# Editing a minibinder against a Flavobacterium response regulatory domain

The target was a response regulatory domain-containing protein from Flavobacterium.

Target sequence: MEVLNKMKKGLVYDNQKYFSRFLKYEFEQEFDFNVCRNFDYFDQKLNDYSVIIFVIYSEDEIFDFISVYKKGIPVIVCSFNKIILEKLKKMEDISVLDTSSLRSELIIELRNFFNFSIPQYVQK

Starting binder sequence: MRRRRRRSTPEQVAEFRRLLREAARRLGADELERAFEILAVIAGIDVDDYPELSEVLRRLAAQ

The two are predicted to dock like this:
Amino acid sequence: MEVLNKMKKGLVYDNQKYFSRFLKYEFEQEFDFNVCRNFDYFDQKLNDYSVIIFVIYSEDEIFDFISVYKKGIPVIVCSFNKIILEKLKKMEDISVLDTSSLRSELIIELRNFFNFSIPQYVQK
Amino acid sequence: MRRRRRRSTPEQVAEFRRLLREAARRLGADELERAFEILAVIAGIDVDDYPELSEVLRRLAAQ
């Protein structure tokens, strides 16, 4: 008998907590999200995570994003700054999400990203 | 095939160099290549037009 009850682990980098609260509420049946703030504290075990959700508010977070980029874990960059998102969207392996979108649109886009990027993701 | 893009402005180049210096202070040497890719996109730089900027990055990483 296989054990099928392990939730996938997700890392959320969110210095202001607002988007991370939305994520935890909406996807609590699918992910055990660990929320990271203030990047002076690095999570050195990135390969334990199935996904990284990275929220950018300012230039400082761009430098923190560089530390996780191309580490072999799917990353989606979330921001209300459309200029930053449009620039990052030009890179082949970066998915972006406009957090100013409607709640229903955010959920759909996140589930599309999870389905595309995370092996064995099951929507619940 | 030759790209026909608007050349990077001196302001974009200056912003890119500033961002690289900040990255050199904050990041490890192993992260600076990724920094180059991302920061070029953020600054609007076409790095294929400015190979000397790659050398600047290598010098900053060696410090």
């Amino acid at each position: 008998m296989e054990v099928l009850n392990k939730m996938k682990k997700g890392l959320v980098y969110d210095n202001q907590k607002y988007f991370s609260r939305f994520l935890k509420y909406e996807f609590e049946q699918e992910f055990d999200f660990n929320v990271c703030r203030n990047f002076d504290y690095f999570d050195q075990k990135l390969n334990d995570y199935s996904v990284i959700i990275f929220v950018i508010y300012s230039e400082d977070e761009i430098f923190d994003f560089i530390s996780v980029y191309k580490k072999g874990i799917p990353v989606i960059v979330c921001s209300f700054n459309k200029i930053i998102l449009e620039k990052l969207k030009k890179m082949e392996d970066i998915s972006v999400l406009d957090t100013s979108s409607l709640r229903s649109e955010l959920i759909i886009e996140l589930r599309n990203f999870f389905n595309f990027s995370i092996p064995q993701y099951v929507q619940k | 095939m030759r790209r026909r893009r608007r050349r990077s402005t001196p302001e974009q180049v200056a912003e890119f160099r500033r961002l690289l210096r900040e990255a050199a202070r904050r990041l490890g040497a192993d992260e600076l290549e990724r920094a180059f890719e991302i920061l070029a996109v953020i600054a609007g730089i076409d790095v294929d037009d400015y190979p000397e900027l790659s050398e600047v990055l290598r010098r900053l990483a060696a410090q």

All structures and binding outcomes described here were computed by a predictive model, not measured.

## 1. R to P at position 18

With R to P at position 18, in helix 1, the variant scored far below the starting design. The arginine had formed a salt bridge with target E59, and the edited binder could not be placed reliably. Proline lacks both the charge and a backbone NH, so it may also have disrupted the helix.

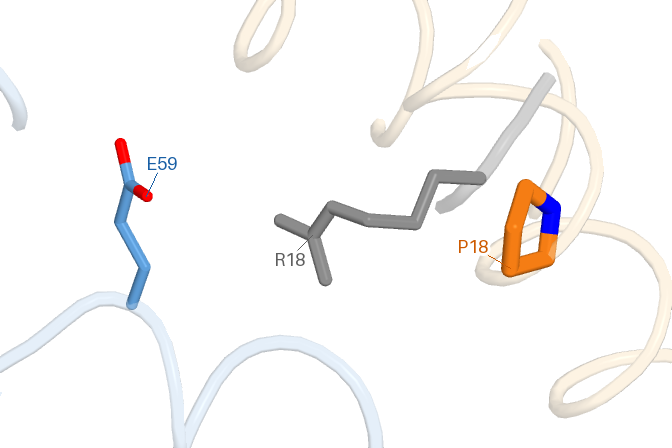
R to P at position 18 beside target E59, with the old side chain gray, the new one orange and the target blue. Dashes in these pictures mark polar contacts in a single prediction; the text counts only contacts that most of the models share.

## 2. L to Y at position 27

L to Y at position 27, in helix 1, gave far lower predicted affinity than the start. Leucine had rested against target I66; tyrosine instead lay against target F63 and hydrogen-bonded to its backbone, and to D64 and S67. Binder E31 and R34 lost hydrogen bonds, suggesting that the larger ring unsettled its neighbours.

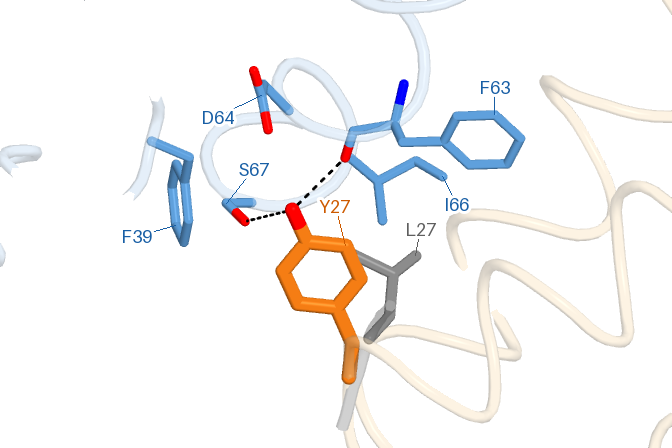
L to Y at position 27, with target F63, D64, I66 and S67.

## 3. V to I at position 41

The variant with V to I at position 41, in helix 2, scored below the start. Both side chains touched target K87 and M91, so the contacts did not explain the loss.

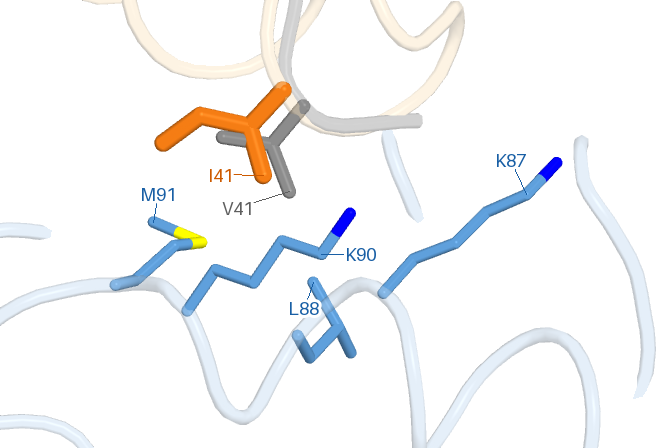
V to I at position 41, near target K87 and M91.

## 4. E to Y at position 31

E to Y at position 31, in helix 2, scored above the start and became the running best. Tyrosine gave up glutamate's hydrogen bond to target S67 but stayed against that residue, while target F63 exchanged contact with binder L39 for binder L27. A broad, uncharged ring may have covered this surface better than a carboxylate.

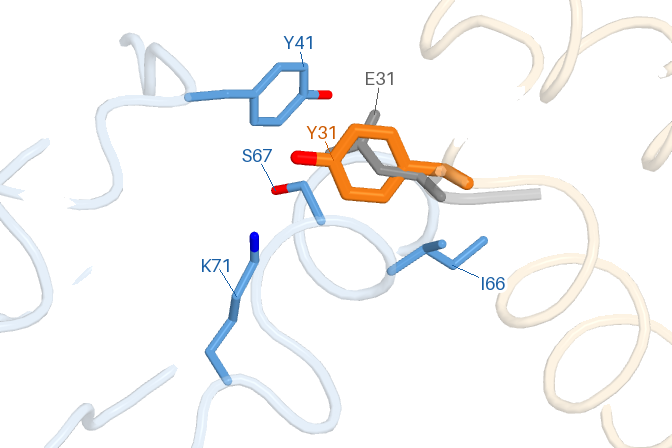
E to Y at position 31, with target Y41, I66, S67 and K71.

## 5. L to Y at position 39

Predicted affinity fell far below the running best with L to Y at position 39, in helix 2. Leucine had touched target I66, and tyrosine reached I62 and F63 as well. Wider contact did not help, perhaps because this hydrophobic patch poorly accommodated a bulky ring.

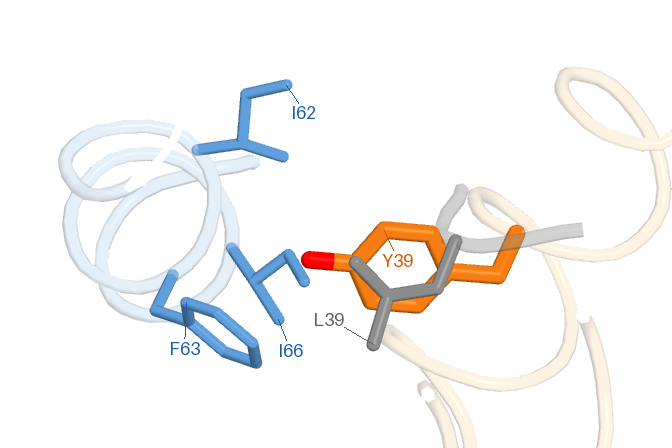
L to Y at position 39, facing target I62, F63 and I66.

## 6. A to G at position 35, L to Y at position 39

Pairing A to G at position 35 with L to Y at position 39 put the variant far below the running best. Alanine had sat against target I66, which glycine only grazed, while tyrosine met target F63 and I66. Glycine can destabilize a helix, but its share was unclear because tyrosine alone had already been very costly.

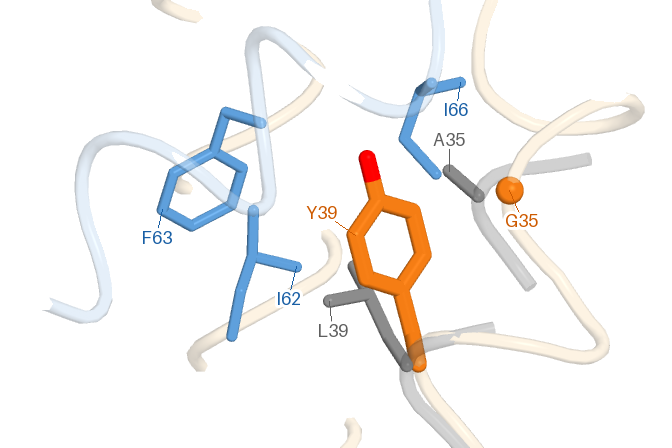
A to G at position 35 and L to Y at position 39, with target I62, F63 and I66.

## 7. R to E at position 18, I to M at position 38

Together, R to E at position 18 and I to M at position 38 gave far lower predicted affinity than the running best. The charge reversal removed the salt bridge to target E59. Methionine, in helix 2, kept isoleucine's contacts with target F65, I66 and Y69 but lost M91, and binder I42 lost its backbone hydrogen bond to target K87. Either edit could have been responsible.

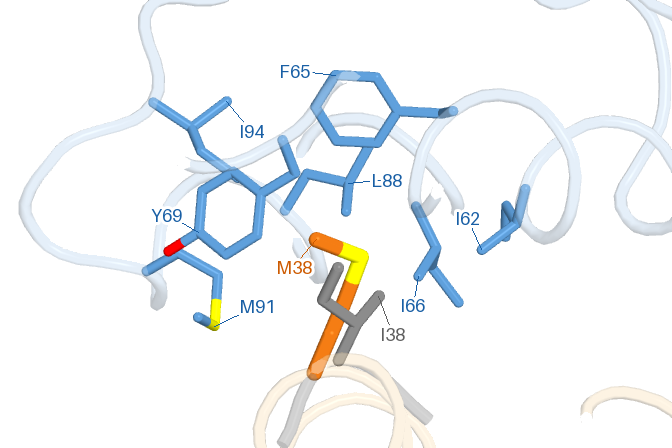
I to M at position 38, among target F65, I66, Y69 and M91.

## 8. R to L at position 18, L to F at position 39

The variant carrying R to L at position 18 and L to F at position 39 scored far below the running best. The bridge to target E59 disappeared, and phenylalanine spread beyond target I66 to I62 and F63. This resembled tyrosine without its hydroxyl and was consistent with a problem of bulk, though neither edit was isolated.

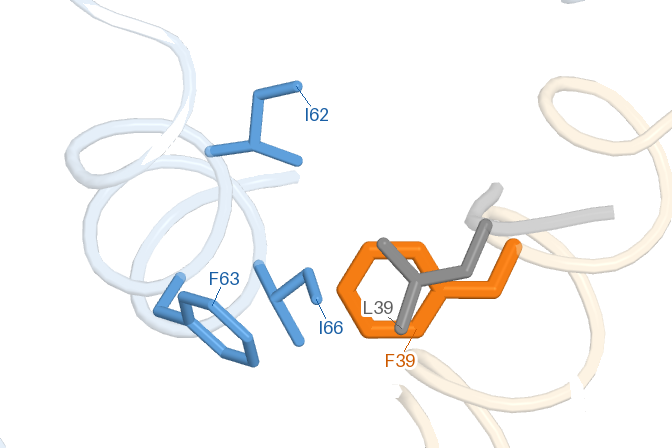
L to F at position 39, with target I62, F63 and I66.

## 9. R to N at position 18, Y to Q at position 31

R to N at position 18 with Y to Q at position 31 left predicted affinity far lower than in the running best. Asparagine made no lasting contact to replace the salt bridge. Glutamine traded tyrosine's packing against target S67 for a hydrogen bond to its backbone. Both losses may have mattered.

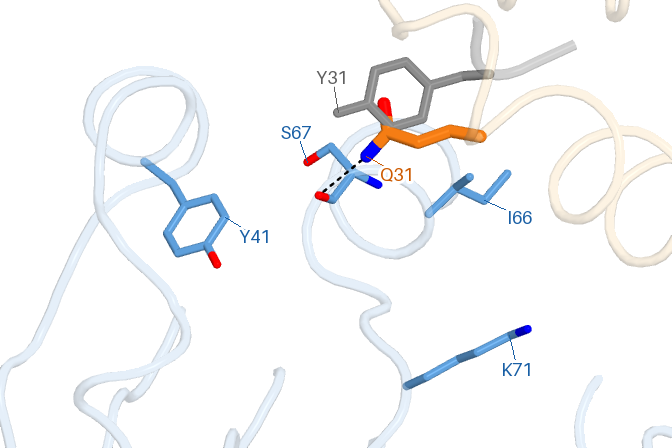
Y to Q at position 31, near target I66 and S67.

## 10. L to A at position 27, E to Q at position 37

Combining L to A at position 27 and E to Q at position 37 produced a variant that scored far below the running best. Leucine had covered target F63 and I66, and glutamate had touched target M91. No dependable binding arrangement emerged afterwards; lost hydrophobic cover was a plausible cause, but could not be separated from the lost charge.

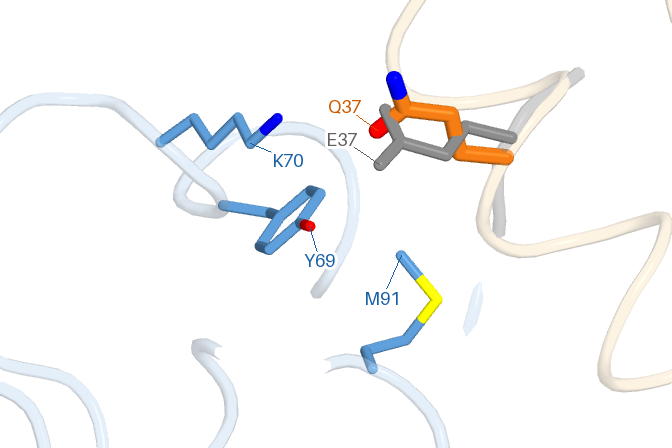
E to Q at position 37, with target Y69, K70 and M91.

## 11. E to D at position 33

E to D at position 33, in helix 2, scored about level with the running best and was not kept. Neither acid made sustained contact with the target, which probably made the shortening harmless, although binder E37 gained contact with target Y69.

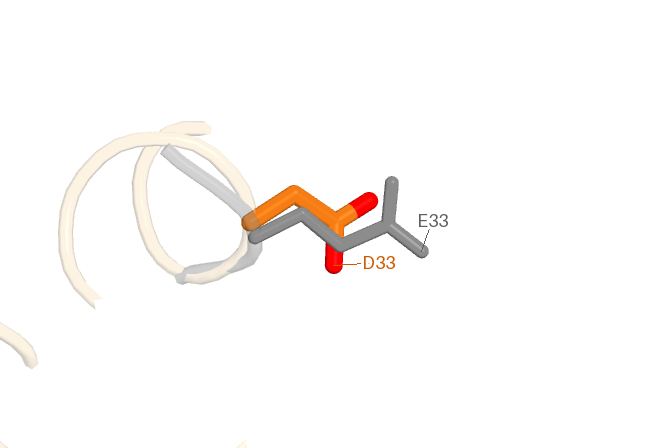
E to D at position 33, with no target residue close enough to draw.

## 12. R to A at position 34

Predicted affinity was essentially unchanged by R to A at position 34, in helix 2, and the running best stood. Arginine had leaned on target Y69 and hydrogen-bonded to the backbones of S67 and Y69; alanine merely brushed target I66 and Y69. Those bonds apparently brought little net benefit, perhaps because ordering and desolvating an arginine carries a cost.

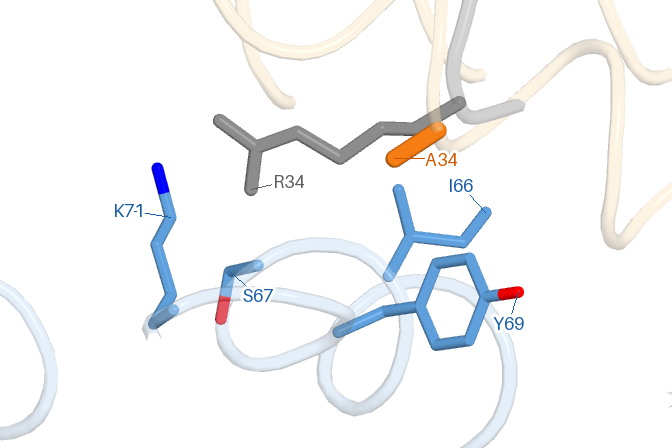
R to A at position 34, with target I66, S67, Y69 and K71.

## 13. R to A at position 34, V to P at position 47

R to A at position 34 together with V to P at position 47 scored above the running best, and both edits were carried forward alongside binder Y31. Alanine again gave up arginine's hydrogen bonds, and neither residue at position 47, in helix 3, held contact with the target. Comparison with variant 12 pointed to the proline, at least in the presence of binder A34. The contacts did not explain the gain; an effect on backbone shape was one possibility.

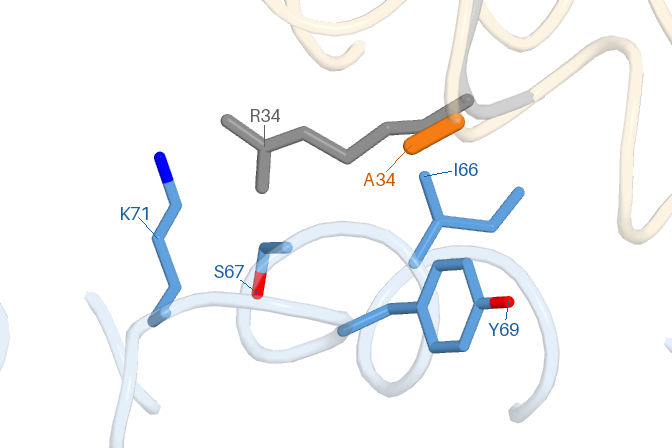
R to A at position 34, beside target I66, S67, Y69 and K71.

## 14. I to M at position 42

With I to M at position 42, in helix 2, the variant scored below the new running best. Methionine retained the contact with target I62 and the backbone hydrogen bond to K87, but lay against K87 instead of L88. Binder E37 also lost its hydrogen bond to target Y69 and its salt bridge to target K70. Branched isoleucine seemed to seat this helix better than flexible methionine.

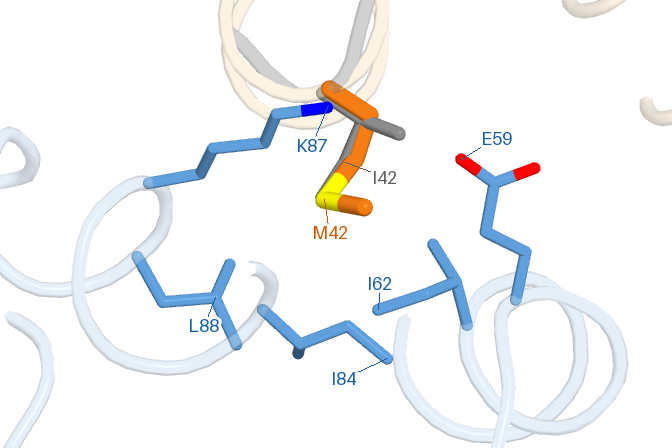
I to M at position 42, near target I62, K87 and L88.

## 15. A to L at position 35

A to L at position 35, in helix 2, sent predicted affinity far below the running best. Alanine had fitted against target I66, whereas the leucine variant had no reliable placement. Considered alongside glycine's faint contact, this suggested room for a methyl group and little more.

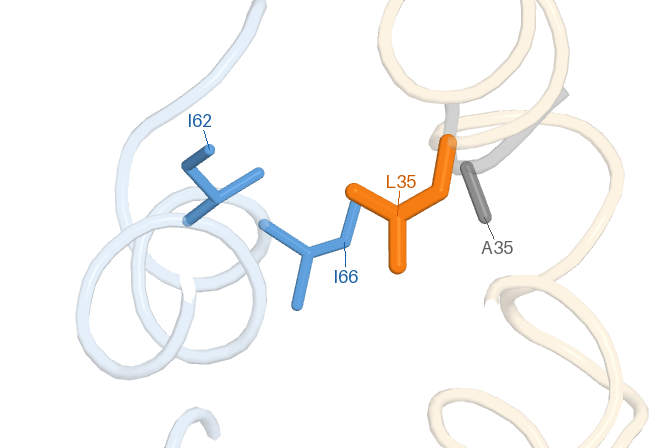
A to L at position 35, facing target I62 and I66.

## 16. Y to S at position 31

Y to S at position 31 scored below the running best. Tyrosine had rested on target S67, while serine only skimmed target I66. The result supported the inference that this position benefited from a broad side chain.

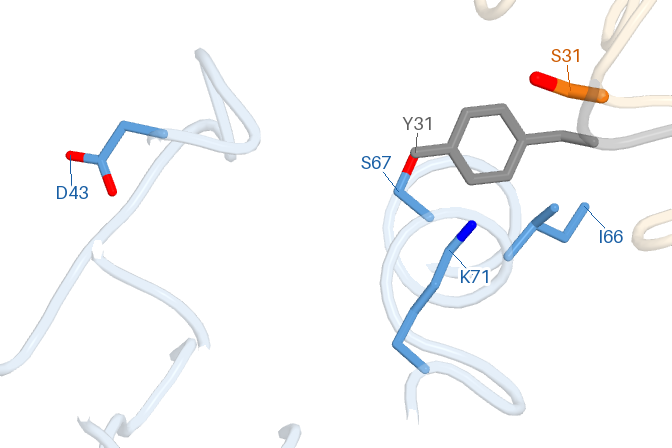
Y to S at position 31, with target D43, I66, S67 and K71.

## The best design and what the target wants

The best design was variant 13, which scored far above the start. It carried E to Y at position 31, R to A at position 34 and V to P at position 47, and its interface was predicted with confidence.

Final binder sequence: MRRRRRRSTPEQVAEFRRLLREAARRLGADYLEAAFEILAVIAGIDPDDYPELSEVLRRLAAQ

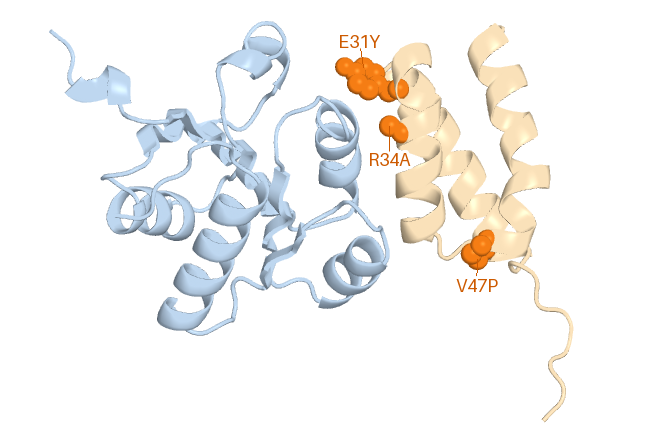
The final complex, with the target pale blue, the binder pale orange and side chains that differ from the start as orange spheres.

The predictions favored closely fitted, mostly aliphatic side chains over the target's hydrophobic surface. Binder L27, A35, I38 and L39 surrounded target I66, while binder E22, A23 and R26 covered target F63. Binder I38 also reached target F65, Y69 and M91. Valine was preferred at binder position 41, against target K87 and M91, and isoleucine at position 42, against target I62 and L88.

Around this core, the predictions favored binder Y31 over target S67 and, away from the interface, P47, tested only with A34. Binder E37 made polar contacts with target Y69 and K70, while positions 33 and 34 tolerated the edits tried. Keeping binder R18 was also favored: every variant replacing it scored far lower, although most carried another edit and its salt bridge was absent from the final interface.

The edits to avoid, on these predictions, were proline at position 18, tyrosine at 27, bulk at 35, aromatic rings at 39 and a small side chain at 31. Extra contacts or hydrogen bonds did not by themselves mean higher predicted affinity.